# Reading a nanobody interface with S-ribosylhomocysteine lyase

The starting design is a nanobody (VHH) that rests all three CDR loops against a patch of helices and loops on S-ribosylhomocysteine lyase from Actinomycetes.

Target sequence: MPDIDHRVMVPPFLRVAEQRTAVSGAVVYQWDFRIAQPNVSVLSLPVIHSLEHFLGSWLRLRNEFVVTVAPMGCQTGFYITAIDIGCFDEMAELVAGVLVDVIKASAVPLADPTACGQADCHSLVGAQRVAEWLLARRAEWKLTTLEVESFGCP

Starting nanobody: QVQLQESGGGLVQAGGSLRLSCTASGRTDSLSVMGWFRQAPGKDREFVAAILLVNGSTDNAGSVKGRFTISRDNAKNTVYLQMNSLKPEDTAVYYCAASEMRVLDIEDEYDYWGQGTQVTVSS

The predicted pose of the binder on its target:
Amino acid sequence: MPDIDHRVMVPPFLRVAEQRTAVSGAVVYQWDFRIAQPNVSVLSLPVIHSLEHFLGSWLRLRNEFVVTVAPMGCQTGFYITAIDIGCFDEMAELVAGVLVDVIKASAVPLADPTACGQADCHSLVGAQRVAEWLLARRAEWKLTTLEVESFGCP
Amino acid sequence: QVQLQESGGGLVQAGGSLRLSCTASGRTDSLSVMGWFRQAPGKDREFVAAILLVNGSTDNAGSVKGRFTISRDNAKNTVYLQMNSLKPEDTAVYYCAASEMRVLDIEDEYDYWGQGTQVTVSS
């Protein structure tokens, strides 16, 4: 079953796309961090690759229960998988904090052949431009379409 | 809108140096990135270098890394391309380009283009 009709998405946004409750009671959340307009634009390979390095490395440093950050095959955003982080305000603060640090960065982390499969495929400037654009639109992240908001902590 | 004006091109011997300048005028407050591209005869236009105006971070194409340096003035209206250790294959028309922060457009990341300045490197 399709999730949300991608033609009516209004990036940027941050939403819970899936969740699963384990027998232990822990909940795994898959977040959809959507940046580029589906079917209209993409983040170029160097840009999305550099953002993946930043988000993957630095979200996990901020909260160990962030498990992974994966770029979408359509290059319009990222899936962020996390344990027991299902509140919009908490995830949005984690992401925003990393983006502020991205703008301050002097290099893309782990962008060398020992740690990266395409070490020459990065853009620090491109990643920082996207971070700047996202932060300027921070108030929009909760609205996934014109009338639908993300899960939040009331 | 924004107009970009390049200067500093010319003829130089291999191993020499040139500095290109690009000055932006008009509604420049919205600019996010400025950069340089080049196009040799019979080839596609290729990326050379870019600078993010908010913090001065730079990207360079692999073919020019270590030889070319992009920088900007304090007012952020002018960017420079310092080209050292020039080679005949650096011969091209060099274009200044700029993009605005308000639009995330991945097909053409640069909204404004200069008319180009010729750089010719003789052996």

Numbering runs sequentially along each chain, without an antibody scheme. In the binder's CDR1, Ser32 hydrogen-bonds to target Glu132, and Val33 lies against target Val125 and Arg129. In CDR2, Leu52 covers the same helix, while Asn55, Ser57 and Asp59 form hydrogen bonds. CDR3 sets Leu104 against target Ile35 and Trp133, and Ile106 against target Val42.

All structures and outcomes here are predictions, with no binding measurements behind them. Each mutant is built from, and compared with, the best design so far, called the incumbent.

## 1. Val54Ser/Leu104Ile

Problem: What follows from Val54Ser in CDR2 together with Leu104Ile in CDR3?

Solution: Predicted affinity increases greatly, and this mutant becomes the incumbent. Val54 only grazes target Glu132, whereas Ser54 hydrogen-bonds to it, a natural pairing of hydroxyl and carboxylate. Ile104 gives up leucine's packing against target Ile35 and Trp133 for light contact with target Ser41 and Val42. The new bond is a plausible contributor, but the two replacements cannot be judged separately.

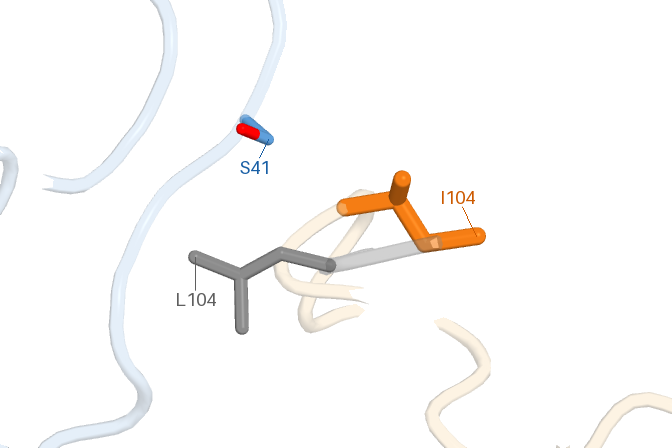
Leu104Ile near target Ser41, with the old binder laid onto the new pose (old side chain gray, new one orange, target blue). In every panel, a dashed line is a polar contact in that particular model; only those that persist from model to model count as bonds in the text.

## 2. Asp59Ile/Met101Asp

Problem: Asp59Ile/Met101Asp removes an acid from CDR2 and adds one to CDR3. How does it rank?

Solution: It ranks far lower. Binder Asp59 hydrogen-bonds to target Ser123 and the backbone of target Leu124 and Val125, which an isoleucine side chain cannot do. Met101 only brushes target Arg129 and Trp133. The mutant has no reliable pose, so blaming the lost aspartate bonds is an inference.

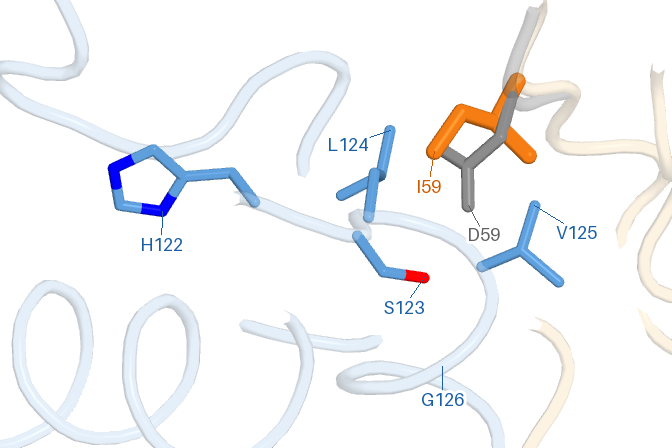
Asp59Ile overlaid on the incumbent's pose, beside target residues His122 to Gly126.

## 3. Asp59Asn/Ile104Gln

Problem: What is the effect of introducing two amides, Asp59Asn/Ile104Gln?

Solution: The pair is predicted to be strongly deleterious, and no dependable pose emerges. Asparagine keeps the shape of binder Asp59 but loses the charge and swaps an acceptor for a donor, which may suit the target backbone less well. Replacing Ile104, lightly in touch with target Ser41 and Val42, could also contribute.

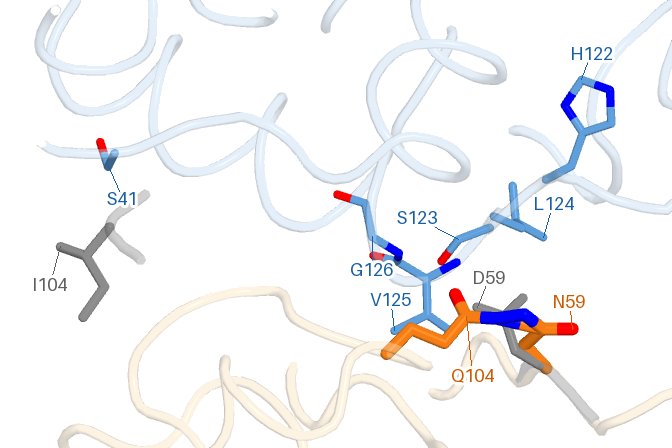
Asp59Asn/Ile104Gln on the incumbent's pose, with target Ser41 and His122 to Gly126.

## 4. Asp59Ile/Ile106Lys

Problem: How does Asp59Ile fare when paired with Ile106Lys?

Solution: It underperforms badly in silico and cannot be placed with confidence. Besides removing the aspartate's bonds, it puts a charge where binder Ile106 nestles against target Val42, Leu43 and Ser44, a partly nonpolar stretch. Either replacement could be responsible.

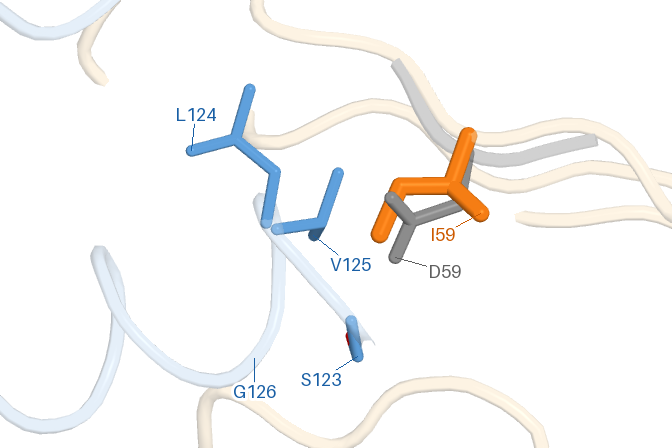
Asp59Ile superposed on the incumbent's pose, near target Ser123 to Gly126.

## 5. Glu109Trp

Problem: What does a large aromatic replacement in CDR3, Glu109Trp, do?

Solution: It is predicted to be neutral and is not carried forward. Glu109 skims target Ser44 and Arg129, while Trp109 lies against that arginine. Indole rings often pair well with arginine, but this added contact brings no net gain.

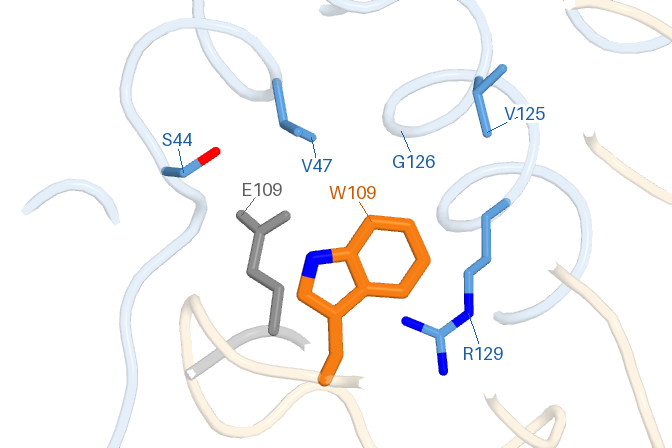
Glu109Trp among target Ser44, Val47, Val125 and Arg129.

## 6. Arg102Gln

Problem: Arg102Gln removes a positive charge from CDR3. What happens?

Solution: The modelled interaction gets much weaker, leaving no trustworthy pose. Binder Arg102 makes only glancing contact with target Arg129 and Trp133, so its contacts do not explain the loss. It may support the loop's shape or charge balance.

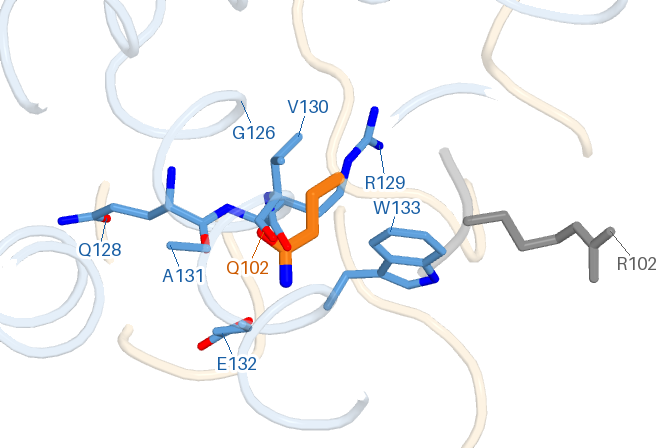
Arg102Gln on the incumbent's pose, with target residues including Arg129, Glu132 and Trp133.

## 7. Ser54Lys/Ser57Gln

Problem: How does CDR2 respond to the longer polar side chains of Ser54Lys/Ser57Gln?

Solution: Predicted affinity decreases sharply. Binder Ser54 and Ser57 hydrogen-bond to target Glu132 and Gln128, respectively. Lysine and glutamine could in principle serve the same partners, yet no convincing pose results. One or both may be too long for the space.

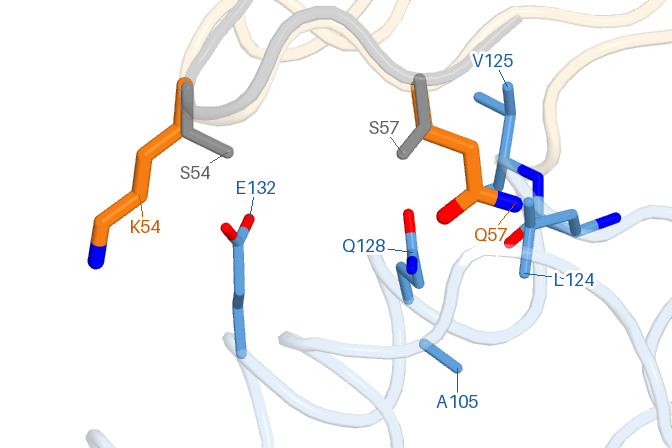
Ser54Lys/Ser57Gln overlaid on the incumbent's pose, near target Leu124, Gln128 and Glu132.

## 8. Leu52His/Ser54Tyr

Problem: Where does Leu52His/Ser54Tyr, with two new rings in CDR2, rank?

Solution: It ranks far below the incumbent, and its placement is uncertain. Leu52 lies against target Gln128 and Arg129, and Ser54 bonds to target Glu132. A polar histidine may spoil the packing, or tyrosine may carry its hydroxyl too far out.

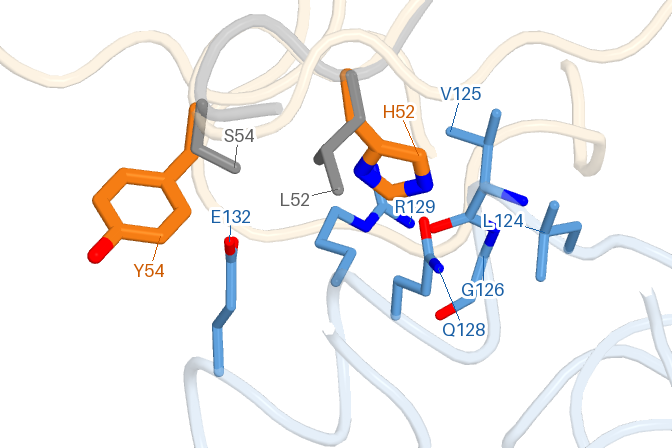
Leu52His/Ser54Tyr on the incumbent's pose, beside target Gln128, Arg129 and Glu132.

## 9. Glu100Asp/Glu107Leu

Problem: Glu100Asp/Glu107Leu shortens one CDR3 acid and makes another nonpolar. What is the result?

Solution: The mutant outperforms the incumbent in silico and takes its place. Neither glutamate has a steady target contact, whereas Asp100 grazes target Arg129 and Leu107 rests on target Ser41. Elsewhere, binder Leu52 and Ser99 gain packing against target Glu132 and Arg129, respectively, and the Met101 backbone bonds to target Arg137. CDR3 seems to settle more closely, though neither replacement can be credited alone.

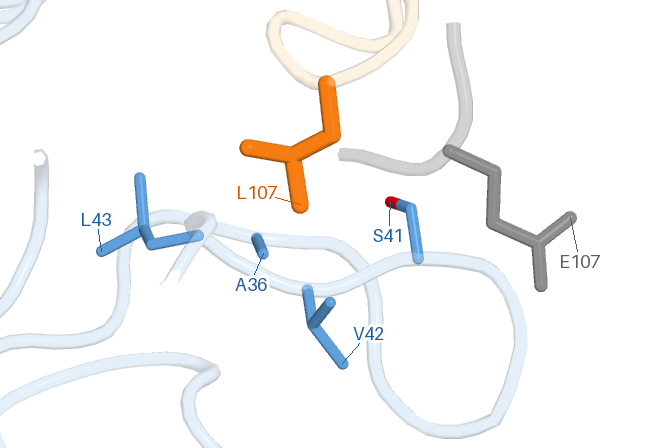
Glu107Leu near target Ala36, Ser41, Val42 and Leu43, with the old binder on the new pose.

## 10. Ser57Trp/Met101Leu

Problem: What comes of two hydrophobic replacements, Ser57Trp/Met101Leu?

Solution: They are predicted to be highly deleterious, with no credible pose. Ser57 bonds to target Gln128, while Met101 lies along target Glu132 and Trp133 and bonds through its backbone to target Arg137. Tryptophan may crowd the serine's site, but branched leucine could also fit less well than flexible methionine.

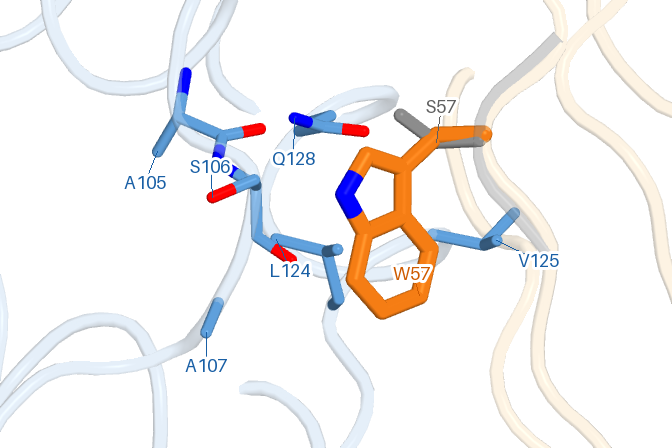
Ser57Trp superposed on the incumbent's pose, near target Ala105, Leu124 and Gln128.

## 11. Arg102Gln

Problem: With binder Asp100 and Leu107 now present, how does Arg102Gln fare?

Solution: It again ranks far lower. Arg102 only brushes target Arg137; Gln102 makes a backbone hydrogen bond to target Arg129, but the pose shifts. Binder Val33, Leu52 and Ser99 lose packing against target Val125, Glu132 and Arg129, respectively, although other contacts form. This suggests that the arginine helps position the binder indirectly.

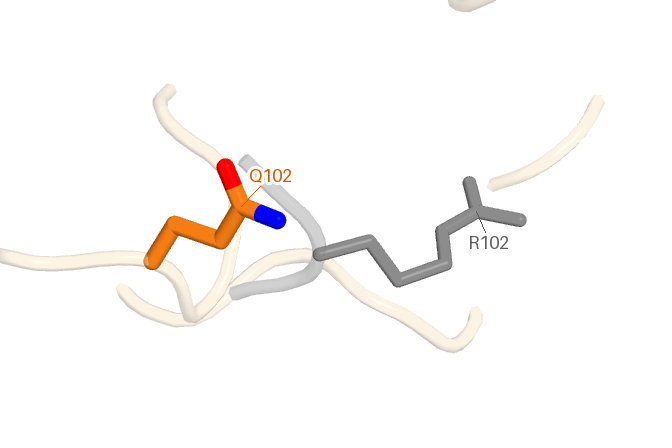
Arg102Gln with the old binder on the new pose and no target residue close enough to draw.

## 12. Met101Trp

Problem: What does enlarging a CDR3 side chain through Met101Trp do?

Solution: Predicted affinity is essentially unchanged, so Met101 stays. Methionine's packing and backbone bond give way to light contacts with target Arg129, Trp133, Ala136 and Arg137. Binder Ser99, Ile106 and Leu107 lose some packing, while Ser32 gains a hydrogen bond to target Arg129. These changes may offset one another.

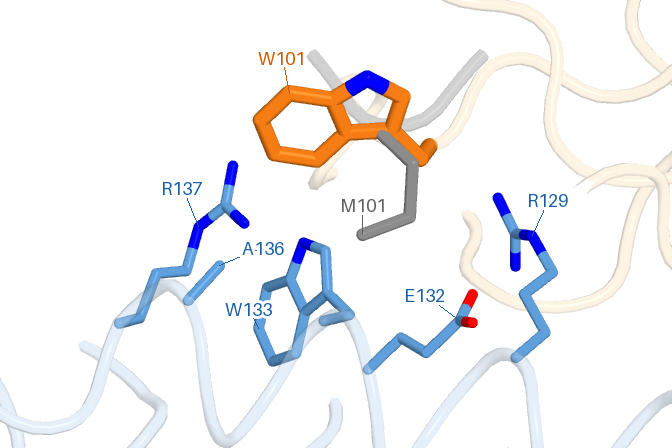
Met101Trp beside target Arg129, Glu132, Trp133, Ala136 and Arg137.

## 13. Leu107Gln

Problem: Leu107Gln exchanges a nonpolar side chain for an amide. How does the interaction respond?

Solution: The modelled interaction gets stronger, making this the incumbent. Leucine's packing against target Ser41 is replaced by a hydrogen bond from the Gln107 backbone to target Arg129. Binder Ser32 also bonds to that arginine, and Asp108 meets target Val47. Because the bond uses its backbone, glutamine may act by favoring a different loop conformation.

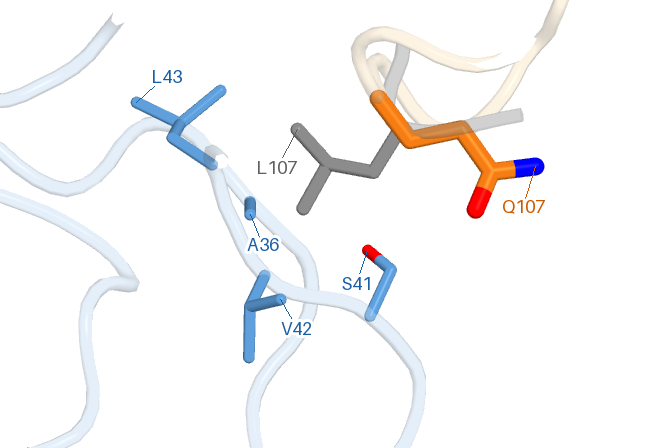
Leu107Gln with target Ala36, Ser41, Val42 and Leu43.

## 14. Ser54Trp/Asp59Leu

Problem: How does a more hydrophobic CDR2, Ser54Trp/Asp59Leu, perform?

Solution: It underperforms by a wide margin in silico and finds no reliable pose. Both the hydroxyl that bonds to target Glu132 and the carboxylate that engages target Ser123 to Val125 are gone. Nonpolar bulk probably leaves these polar partners unsatisfied.

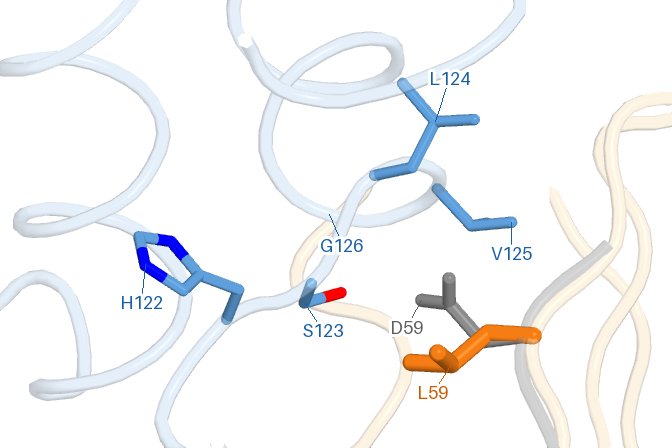
Asp59Leu on the incumbent's pose, near target His122 to Gly126.

## 15. Asp59Val/Asp108Leu

Problem: What happens when two aspartates turn aliphatic in Asp59Val/Asp108Leu?

Solution: Predicted affinity decreases steeply, and the pose is unresolved. Binder Asp108 hydrogen-bonds to both the side chain and backbone of target Ser44, much as Asp59 engages target Ser123 and the adjoining backbone. Neither new side chain can make such bonds, so the binder likely loses anchors in both loops.

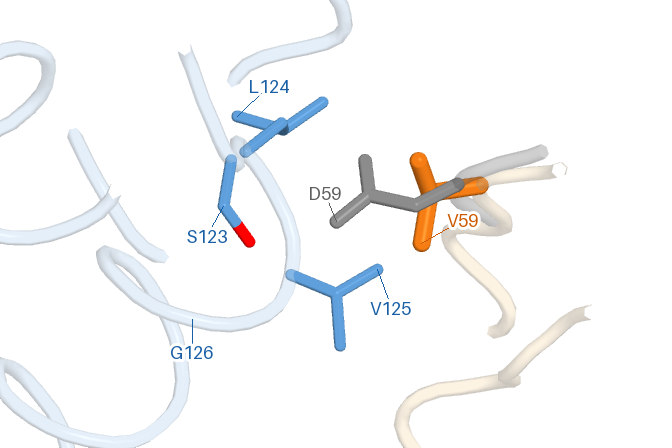
Asp59Val beside target Ser123, Leu124, Val125 and Gly126.

## 16. Ser57Asp

Problem: What is the effect of Ser57Asp, which adds an acid to CDR2?

Solution: It is predicted to be strongly deleterious. The hydrogen bond to target Gln128 survives, and some contacts appear elsewhere. However, the backbones of binder Met101 and Val103 lose their bonds to target Arg137, and Val103 also loses its bond to target Trp133. A side chain larger than serine, here also charged, may nudge the binder enough to disturb CDR3.

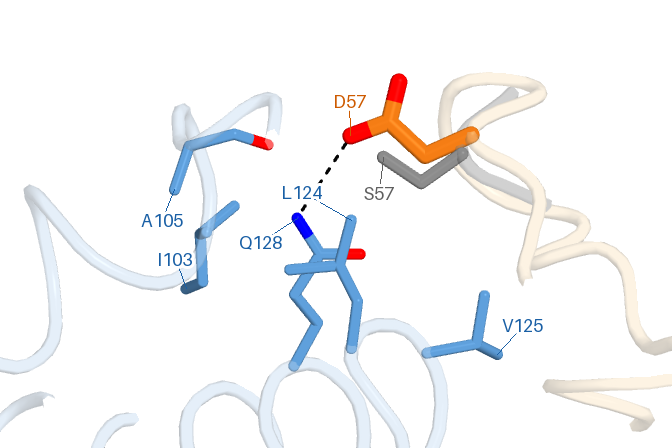
Ser57Asp among target Ile103, Ala105, Leu124, Val125 and Gln128.

## 17. Ser54Tyr/Asp108Trp

Problem: Where does the aromatic pair Ser54Tyr/Asp108Trp rank?

Solution: It ranks far lower. Tyr54 lies against target Ile103 and Glu132 but lacks serine's hydrogen bond, and Trp108 merely skims target Ser44, where aspartate bonds. Binder Met101 also loses its bond to target Arg137. New hydrogen bonds from binder Asn55 and Ser99 apparently do not compensate.

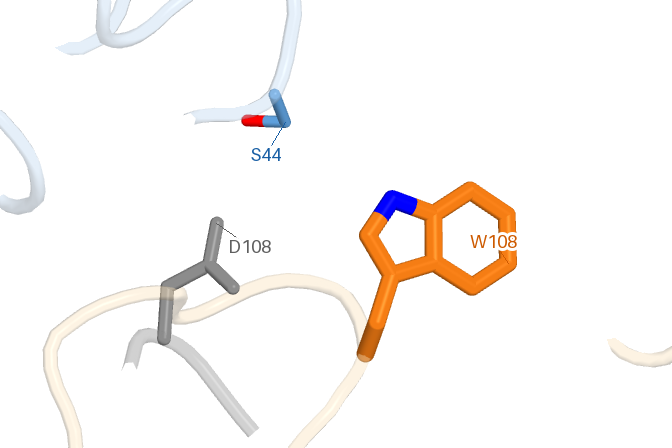
Asp108Trp near target Ser44, with the old binder on the new pose.

## What this target wants from a binder

The best design is mutant 13, which carries Val54Ser/Glu100Asp/Leu104Ile/Glu107Gln relative to the start. It ranks far higher than the starting nanobody, and its interface is predicted with confidence.

Final sequence: QVQLQESGGGLVQAGGSLRLSCTASGRTDSLSVMGWFRQAPGKDREFVAAILLSNGSTDNAGSVKGRFTISRDNAKNTVYLQMNSLKPEDTAVYYCAASDMRVIDIQDEYDYWGQGTQVTVSS

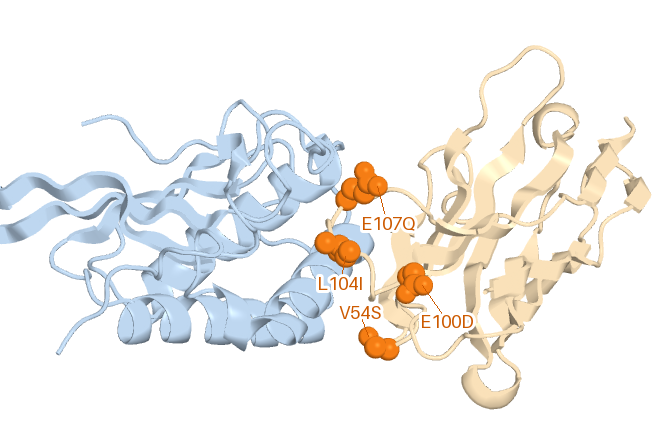
The final complex, with the target pale blue, the binder pale orange and side chains that differ from the start as orange spheres.

In the binder's CDR2, the predictions favor short hydrogen-bonding side chains: Ser54 for target Glu132, Ser57 for target Gln128, and Asp59 for target Ser123 and the neighboring backbone. Every mutant lacking Asp59 ranks far lower, although each carries a second replacement. Binder Val33 and Leu52 supply aliphatic packing around target Arg129.

In CDR3, the predictions favor a loop whose backbone reaches target Arg129, Trp133 and Arg137, with Arg102 retained and glutamine at binder position 107. Nonpolar Ile106 covers target Ile35 and Trp133, while binder Asp105 and Asp108 bond to target Ser41 and Ser44, respectively.

The predictions argue against enlarging the binder's serines at positions 54 and 57, or trading its bonded aspartates for hydrophobic residues. Tryptophan at binder position 101 or 109 is tolerated without predicted gain. Sparse contact does not make a residue safe to replace, as binder Arg102 shows.